Designing a nanobody against the antitoxin YezG

The target is YezG, an antitoxin from Bacillales. The site of interest combines a helix near the start of its chain with a strand much further along, and the binder is a nanobody of 118 residues. Everything said here about structures, contacts and binding comes from computational prediction, not from measurement.

Target sequence: MNTSQLVELYQKIADAVIGMIPEEWNWVKLYTEYWGGYYVSFFFYVPSHGGEPVYSLDIPDRFEVDEEHFNQLKESLYNQQKSLWMQFADQEKEPWTNLTFSLASGGDMKMEYGYEDLSNLDPIEKQDRWETKHVFGE

Starting nanobody: EVQLQASGGGLVQPGGSLRLSCAASGIILSLWEMSWYRQAPGKQREVVATITSGGRTSYQDSVEGRFTISRDMAKNTVYLQMNSLKPEDTAVYFCNAVRVGDEFLGYWGQGTQVTVSS

The predicted pose of the binder on its target:
Amino acid sequence: MNTSQLVELYQKIADAVIGMIPEEWNWVKLYTEYWGGYYVSFFFYVPSHGGEPVYSLDIPDRFEVDEEHFNQLKESLYNQQKSLWMQFADQEKEPWTNLTFSLASGGDMKMEYGYEDLSNLDPIEKQDRWETKHVFGE
Amino acid sequence: EVQLQASGGGLVQPGGSLRLSCAASGIILSLWEMSWYRQAPGKQREVVATITSGGRTSYQDSVEGRFTISRDMAKNTVYLQMNSLKPEDTAVYFCNAVRVGDEFLGYWGQGTQVTVSS
Repeated sequence: MNTSQLVELYQKIADAVIGMIPEEWNWVKLYTEYWGGYYVSFFFYVPSHGGEPVYSLDIPDRFEVDEEHFNQLKESLYNQQKSLWMQFADQEKEPWTNLTFSLASGGDMKMEYGYEDLSNLDPIEKQDRWETKHVFGE
Repeated sequence: EVQLQASGGGLVQPGGSLRLSCAASGIILSLWEMSWYRQAPGKQREVVATITSGGRTSYQDSVEGRFTISRDMAKNTVYLQMNSLKPEDTAVYFCNAVRVGDEFLGYWGQGTQVTVSS
């Protein structure tokens, strides 16, 4: 896969996440875990007008969103990340078990893959560790 | 920290020439792949020309032979020389820097408008 194809693929992930955010924002950080029949995905964003980071699972409760449209975007995000995961598998390489995707409002992006075996870790502990490192840490 | 400043756009007649510049800071050109993208109204952003970290170039079919991507390592600047311009080259042009390693990093400059008037 060449660089322009990577940029296009990551932009599709970005578009799904941006579509779920009901206000102007400065940055987004997305976490996804995908392995062995397991899928967890969530993000945090910071509103452009200040305040605390907003957890993606809180968006439907905090805002009046079109729930059908919101769920369509969640499905699109899942499908794009599944496709990404399958491309690693098709290259006969060990696919990633988790990713962190960072997006700035100007379009700058960072994709980080992790390969750690996460099957034995408590889901709450995994999320707390990630949030401390990427959202609420220094 | 990483900043890309694109410039050199403008209004030209068909058949004219323009040279776009992308001044980079916070990156070392020998470690990054640099590209020019363009976006016409109502269309998706598309890659026009790429220069790899090692200096190898590639071009979209529609511009090959007319456009040349180059770089000046001393000025840390990437150029797009655009010759034989056509109305269909009208678009906002963006500089892009990508590094693929243990992580993917992608940065965009602000666009510079190129208008080829008939």

Numbering is sequential along each chain and follows no antibody scheme. The target's helix presents Thr3, Ser4, Leu6, Val7 and Tyr10, and its strand presents Gly107 through Met111. In the starting design, the binder's CDR3 lies along that strand, with backbone hydrogen bonds from binder Phe104 to target Met111 and from binder Gly106 to target Met109. Each round makes one edit to the running best, initially this design.

Round 1 is Gly106Met. This CDR3 glycine meets the target only through its backbone bond to Met109. Judged against the running best, the variant's predicted hold on the target is far firmer. The methionine keeps the bond and rests against target Val7 and Met109. Elsewhere, binder Val100 reaches target Leu6, while binder Val47 leaves target Ser4. A flexible nonpolar side chain probably fills space that glycine left empty between helix and strand. The edit is carried forward.

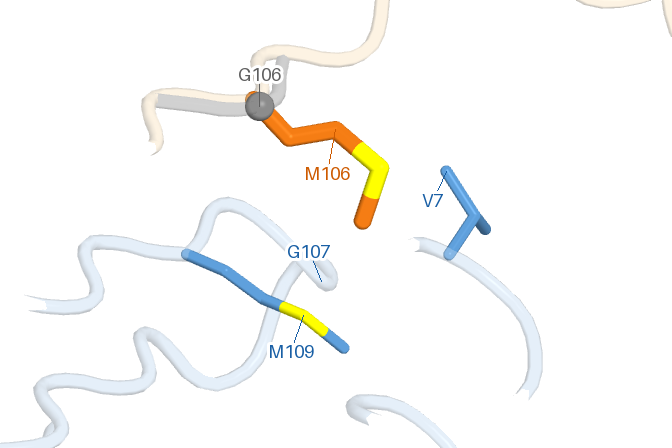
Gly106Met is shown with the old residue in gray, the new side chain in orange, and target Val7, Gly107 and Met109 in blue. In every panel, a dashed line is a polar contact in that particular model; only those that persist from model to model count as bonds in the text.

Round 2 is Phe104Leu, in CDR3. Besides making its backbone bond, the phenylalanine touches target Leu6, Val7, Tyr10 and Met111. The edit appears to impair predicted binding severely. The variant cannot be placed reliably on the target, so its contacts offer no explanation, though leucine may be a poor substitute for a broad, flat ring. Phenylalanine stays.

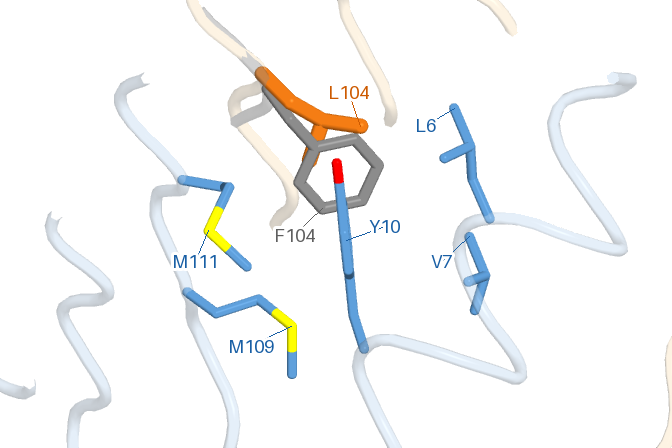
Phe104Leu is shown with target Leu6, Val7, Tyr10, Met109 and Met111.

Round 3, Phe104Pro, replaces the same ring between the target's helix and Met111. With proline in place, the binder is expected to bind far worse. No dependable arrangement of the complex emerges. Proline lacks both the aromatic ring and a backbone amide hydrogen, so it could disturb strand pairing as well as packing. The edit is dropped.

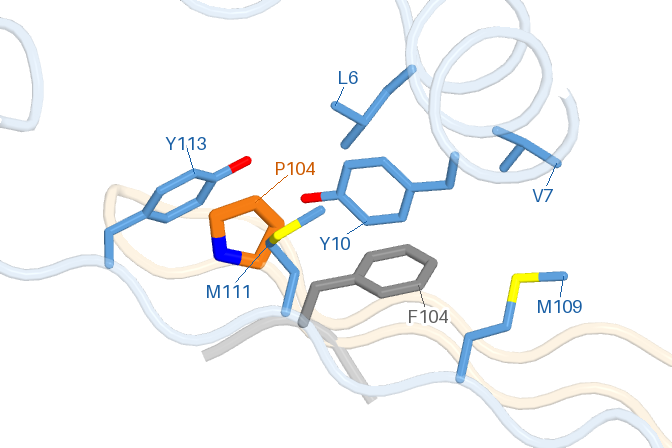
Phe104Pro is shown among target residues including Leu6, Val7, Tyr10 and Met111.

Round 4 is Tyr107Met, at a CDR3 tyrosine that lies against target Asp108. Compared with the running best, the variant's modelled hold is looser. Methionine still touches Asp108, so the contacts do not explain the loss. Perhaps a rigid ring with a polar tip suits an acidic neighbour better. Tyrosine remains.

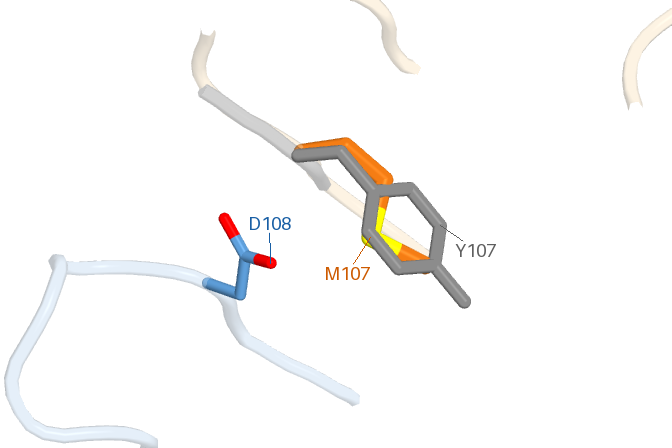
Tyr107Met is shown beside target Asp108.

Round 5 is Leu105Lys, at a CDR3 leucine resting on target Lys110. The edit appears to weaken predicted binding. The new lysine also touches Lys110, but it likely brings positive charge near positive charge, where leucine offered a neutral surface to the target's long side chain. Leucine is retained.

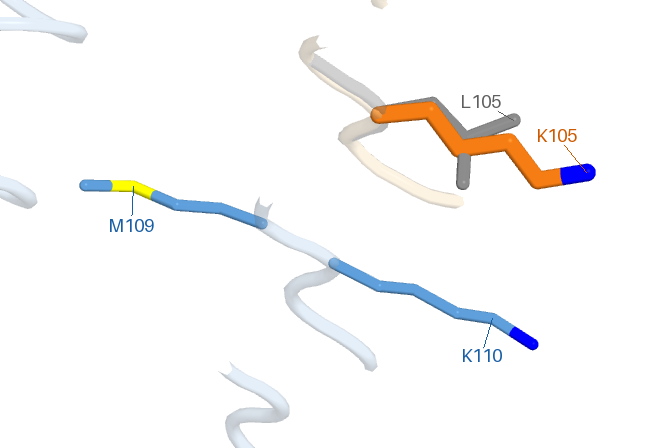
Leu105Lys is shown with target Met109 and Lys110.

Round 6 is Met106Phe. The binder's methionine touches target Val7 and Met109 and bonds to the latter's backbone. With phenylalanine there, the binder is predicted to bind far worse. Its position on the target is uncertain, so we can only suspect that a rigid ring does not fit where a flexible chain does. Methionine stays.

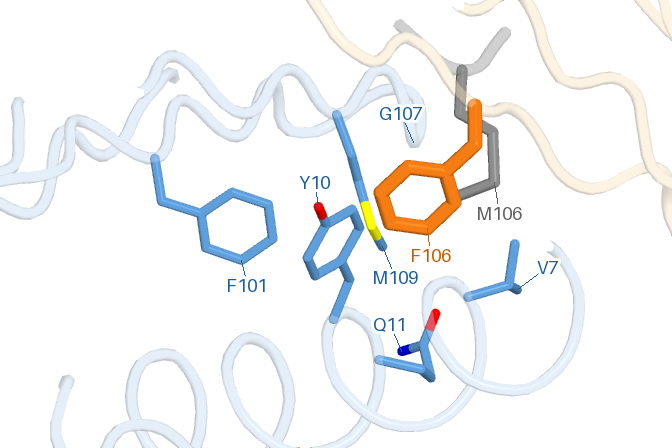
Met106Phe is shown among target residues including Val7, Tyr10, Gln11 and Met109.

Round 7 is Glu33Asp, in CDR1, where the glutamate touches and hydrogen-bonds to target Thr3. Against the running best, the variant's computed hold is firmer. Aspartate preserves both interactions, and the binder's framework Val47 regains target Ser4. The shorter acid may let the helix settle closer while still accepting a hydrogen bond. This edit joins Gly106Met in the running best.

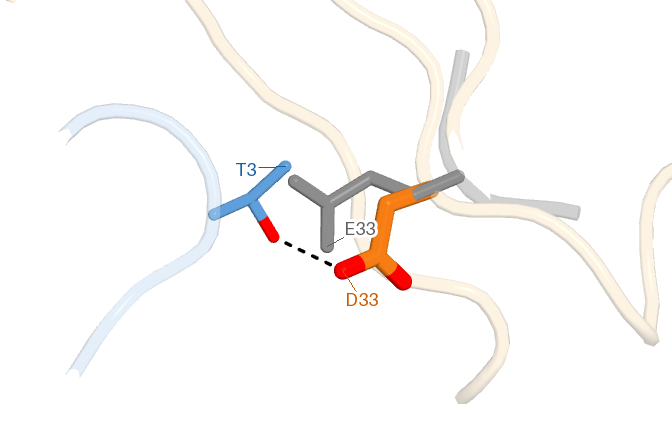
Glu33Asp is shown beside target Thr3.

Round 8 is Val100Leu, at a CDR3 valine in contact with target Leu6. The edit appears to have essentially no effect on predicted binding. Leucine only grazes target Thr3 and Leu6, which suggests that extra length finds little to grip here. Valine is kept.

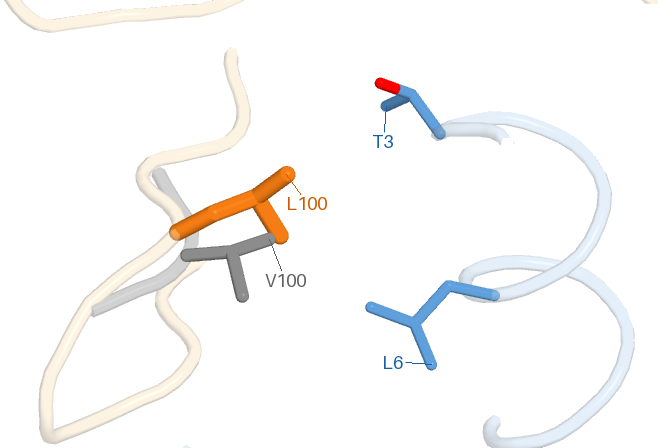
Val100Leu is shown with target Thr3 and Leu6.

Round 9 is Phe104Val. In the present running best, the phenylalanine touches target Leu6, Tyr10, Met109 and Met111. With valine in place, the binder is expected to bind worse. Valine keeps only the Tyr10 contact and the backbone bond to Met111. Binder Tyr37 and Trp108 now reach target Val7, and binder Met106 reaches target Tyr10, while binder Val100 loses target Leu6. These shifts may partly compensate for the missing ring, but the edit is set aside.

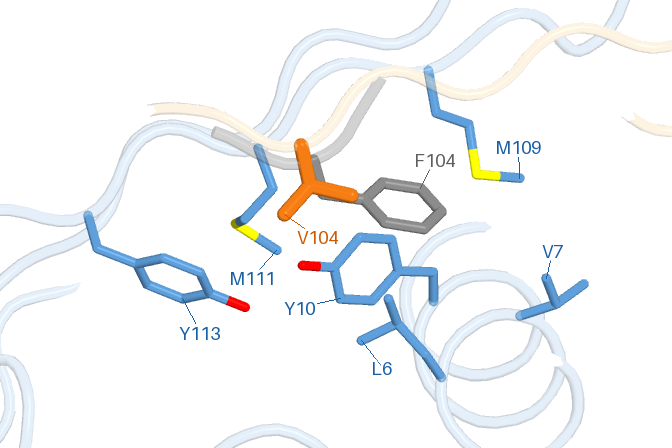
Phe104Val is shown among target residues including Leu6, Tyr10, Met109 and Met111.

Round 10 applies Phe104Leu to the design carrying Asp33, replacing the same contacts with target Leu6, Tyr10, Met109 and Met111. Judged against the running best, the predicted hold is far looser. Leucine retains Leu6, Tyr10 and the backbone bond but no longer packs against either target methionine, and binder Val100 leaves target Leu6. Reduced coverage is a likely cause, though it does not explain why leucine fares worse than the smaller valine. The running best is unchanged.

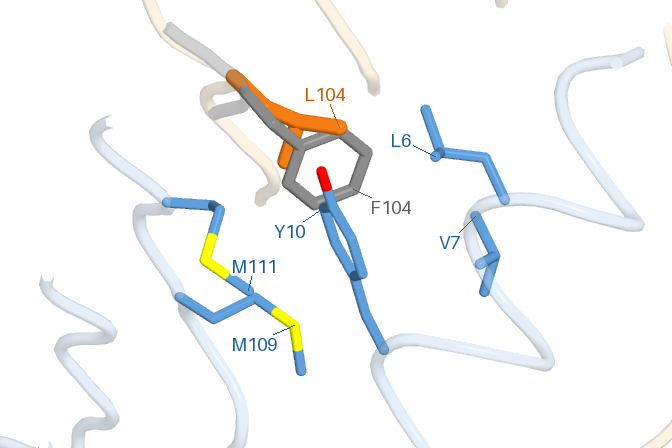
Phe104Leu is shown with target Leu6, Val7, Tyr10, Met109 and Met111.

Round 11 is Val98Trp, at a CDR3 valine that sits against target Thr3. The edit appears to impair modelled binding greatly. Tryptophan lies on target Val7 instead. Binder Asp33 loses its packing with target Thr3, binder Val47 leaves target Ser4, and binder Phe104 trades target Leu6 for Val7. The bulky ring probably displaces the helix, at a cost that a new hydrogen bond from binder Trp108 to the backbone of target Gly107 does not repay. Valine stays.

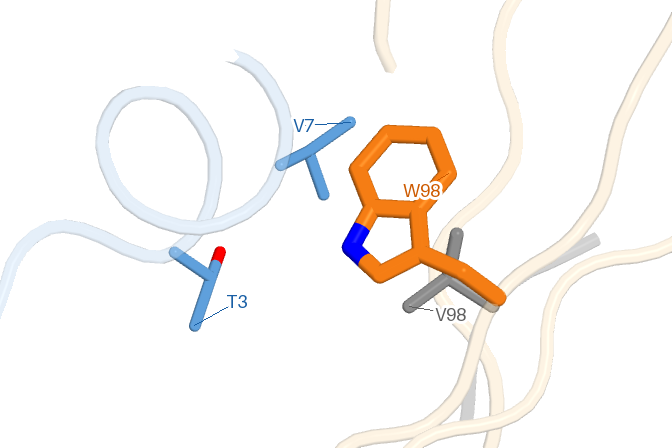
Val98Trp is shown with target Thr3 and Val7.

Round 12 is Glu103Gly. This CDR3 glutamate touches target Lys110 and Glu112, forming a salt bridge with the first while sitting near the negative charge of the second. With glycine in place, the binder is predicted to bind better. Glycine merely brushes target Met111 and Tyr113, but binder Asp102 now touches and hydrogen-bonds to target Tyr115. Binder Phe104 gains target Val7 and gives up packing with Met109 and Met111. Relief of repulsion and a freer loop plausibly outweigh the lost salt bridge. The edit is carried forward with Glu33Asp and Gly106Met.

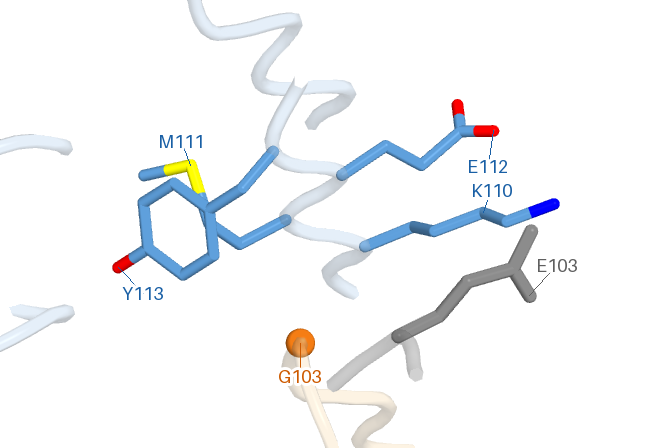
Glu103Gly is shown with target Lys110, Met111, Glu112 and Tyr113.

Round 13 is Phe104Met, with the ring now lying on target Leu6, Val7 and Tyr10. Relative to the running best, the variant's computed hold is much looser. Methionine keeps the backbone bond and touches target Tyr10 and Met109, but misses Leu6 and Val7. Binder Val98 picks up target Val7, and binder Val47 loses target Ser4. Nonpolar character alone seems insufficient here, and phenylalanine remains.

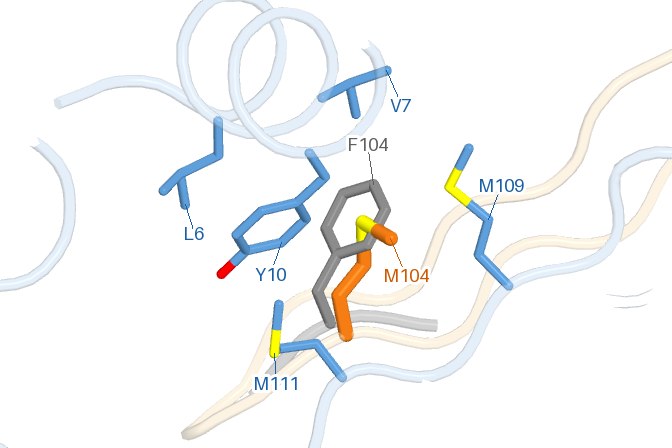
Phe104Met is shown with target Leu6, Val7, Tyr10, Met109 and Met111.

Round 14 is Asp102Glu, at the CDR3 aspartate that touches and hydrogen-bonds to target Tyr115. The edit appears to leave predicted binding about the same. Glutamate loses the bond and makes only glancing contact with target Tyr113 and Tyr115. That bond therefore probably contributes little, and is unlikely by itself to explain the gain from Glu103Gly. Aspartate is kept.

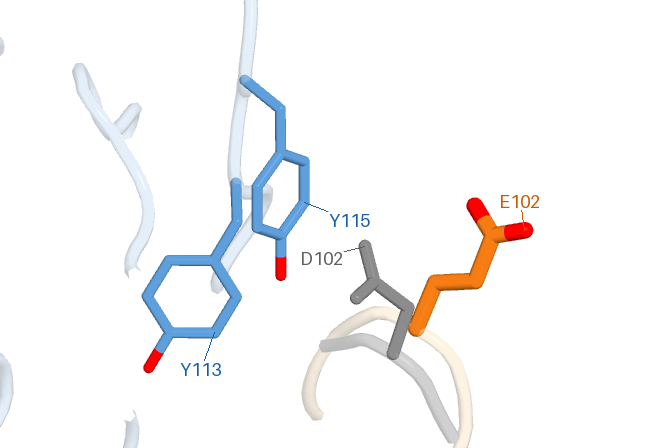
Asp102Glu is shown with target Tyr113 and Tyr115.

Round 15 is Gly103Arg, at the binder glycine that skims target Met111 and Tyr113. With arginine there, the binder is expected to bind worse. Arginine lies against target Lys110 and Glu112, close to the lysine's positive charge. Binder Asp102 loses target Tyr115, and binder Phe104 shifts from target Val7 back to Met109 and Met111. This resembles the glutamate arrangement, suggesting that a long side chain of either charge meets a repelling neighbour and constrains the loop. Glycine stays.

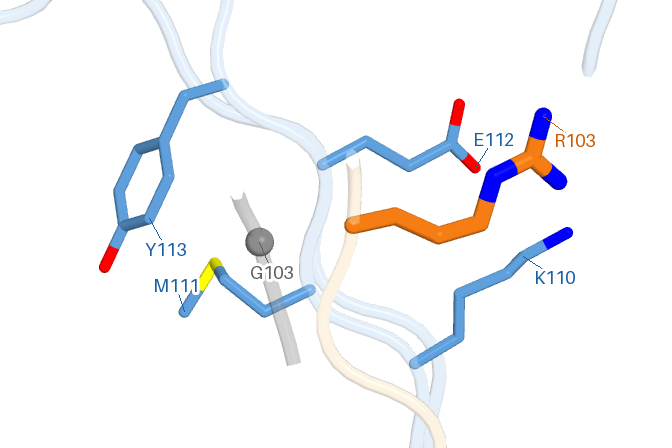
Gly103Arg is shown with target Lys110, Met111, Glu112 and Tyr113.

Round 16 makes Phe104Leu in the design carrying Gly103, where the ring contacts target Leu6, Val7 and Tyr10. Against the running best, the modelled hold is far looser. Leucine keeps the backbone bond and touches target Tyr10 and Met109, while binder Val98 gains target Val7, binder Val100 gains target Thr3, and binder Val47 loses target Ser4. Like methionine, it seems unable to cover the helix as the ring does. The edit is dropped.

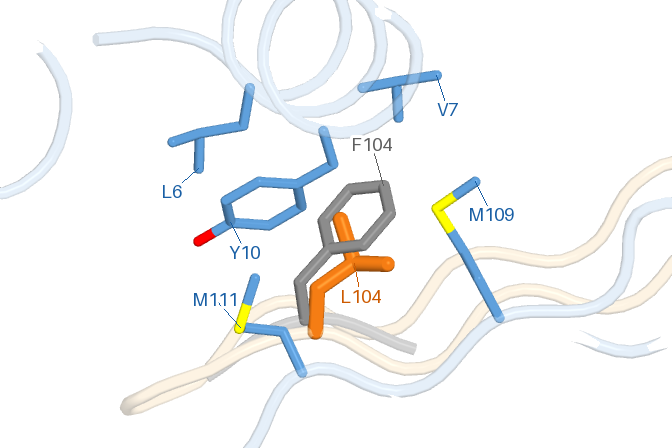
Phe104Leu is shown with target Leu6, Val7, Tyr10, Met109 and Met111.

Round 17 makes Met106Phe in the design carrying Asp33 and Gly103. The methionine still touches target Val7 and Met109 and pairs with the latter's backbone. The edit appears to impair predicted binding severely. As in round 6, there is no trustworthy placement to inspect, so crowding by the ring remains a conjecture. Methionine is retained.

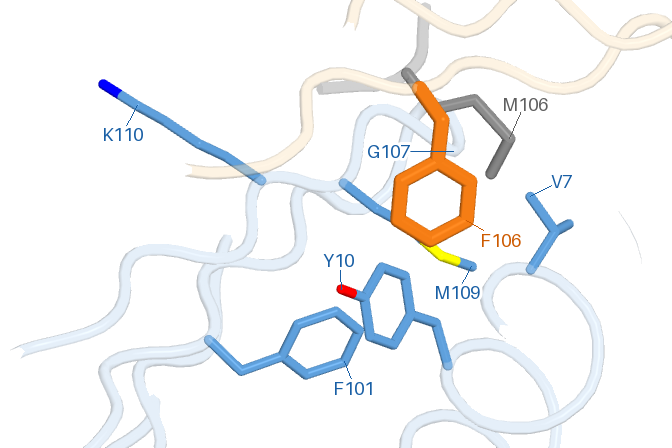
Met106Phe is shown among target residues including Val7, Tyr10, Phe101 and Met109.

The best design overall carries Glu33Asp, Glu103Gly and Gly106Met. It is predicted to bind far better than the starting nanobody, and its interface is modelled with confidence.

Final nanobody: EVQLQASGGGLVQPGGSLRLSCAASGIILSLWDMSWYRQAPGKQREVVATITSGGRTSYQDSVEGRFTISRDMAKNTVYLQMNSLKPEDTAVYFCNAVRVGDGFLMYWGQGTQVTVSS

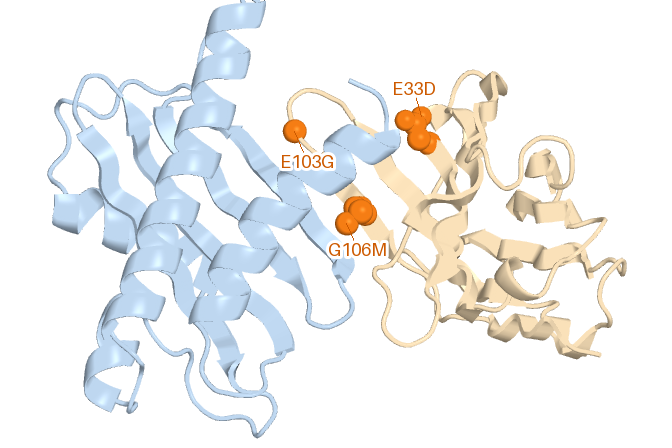
The whole final complex is shown with the target in pale blue, the binder in pale orange, and the changes Glu33Asp, Glu103Gly and Gly106Met as orange spheres.

For this target, the predictions favor a CDR3 that pairs its backbone with target Met109 and Met111 while laying nonpolar side chains against the helix. Binder positions 104 and 106 carry that interface, and each has its own shape preference. Position 104 favors phenylalanine, spread over target Leu6, Val7 and Tyr10, above leucine, valine, methionine or proline. Position 106 favors flexible methionine between target Val7 and Met109, far above glycine or phenylalanine.

Around this core, the predictions favor a short acid at binder position 33 for target Thr3, leucine at 105 against target Lys110, tyrosine at 107 against target Asp108, and glycine at 103. Binder positions 100 and 102 tolerate the conservative edits tried. The changes to avoid are loss of the ring at 104, a bulky ring at 98 or 106, a positive charge at 105, and a long side chain of either charge at 103, where the target presents Lys110 and Glu112 side by side.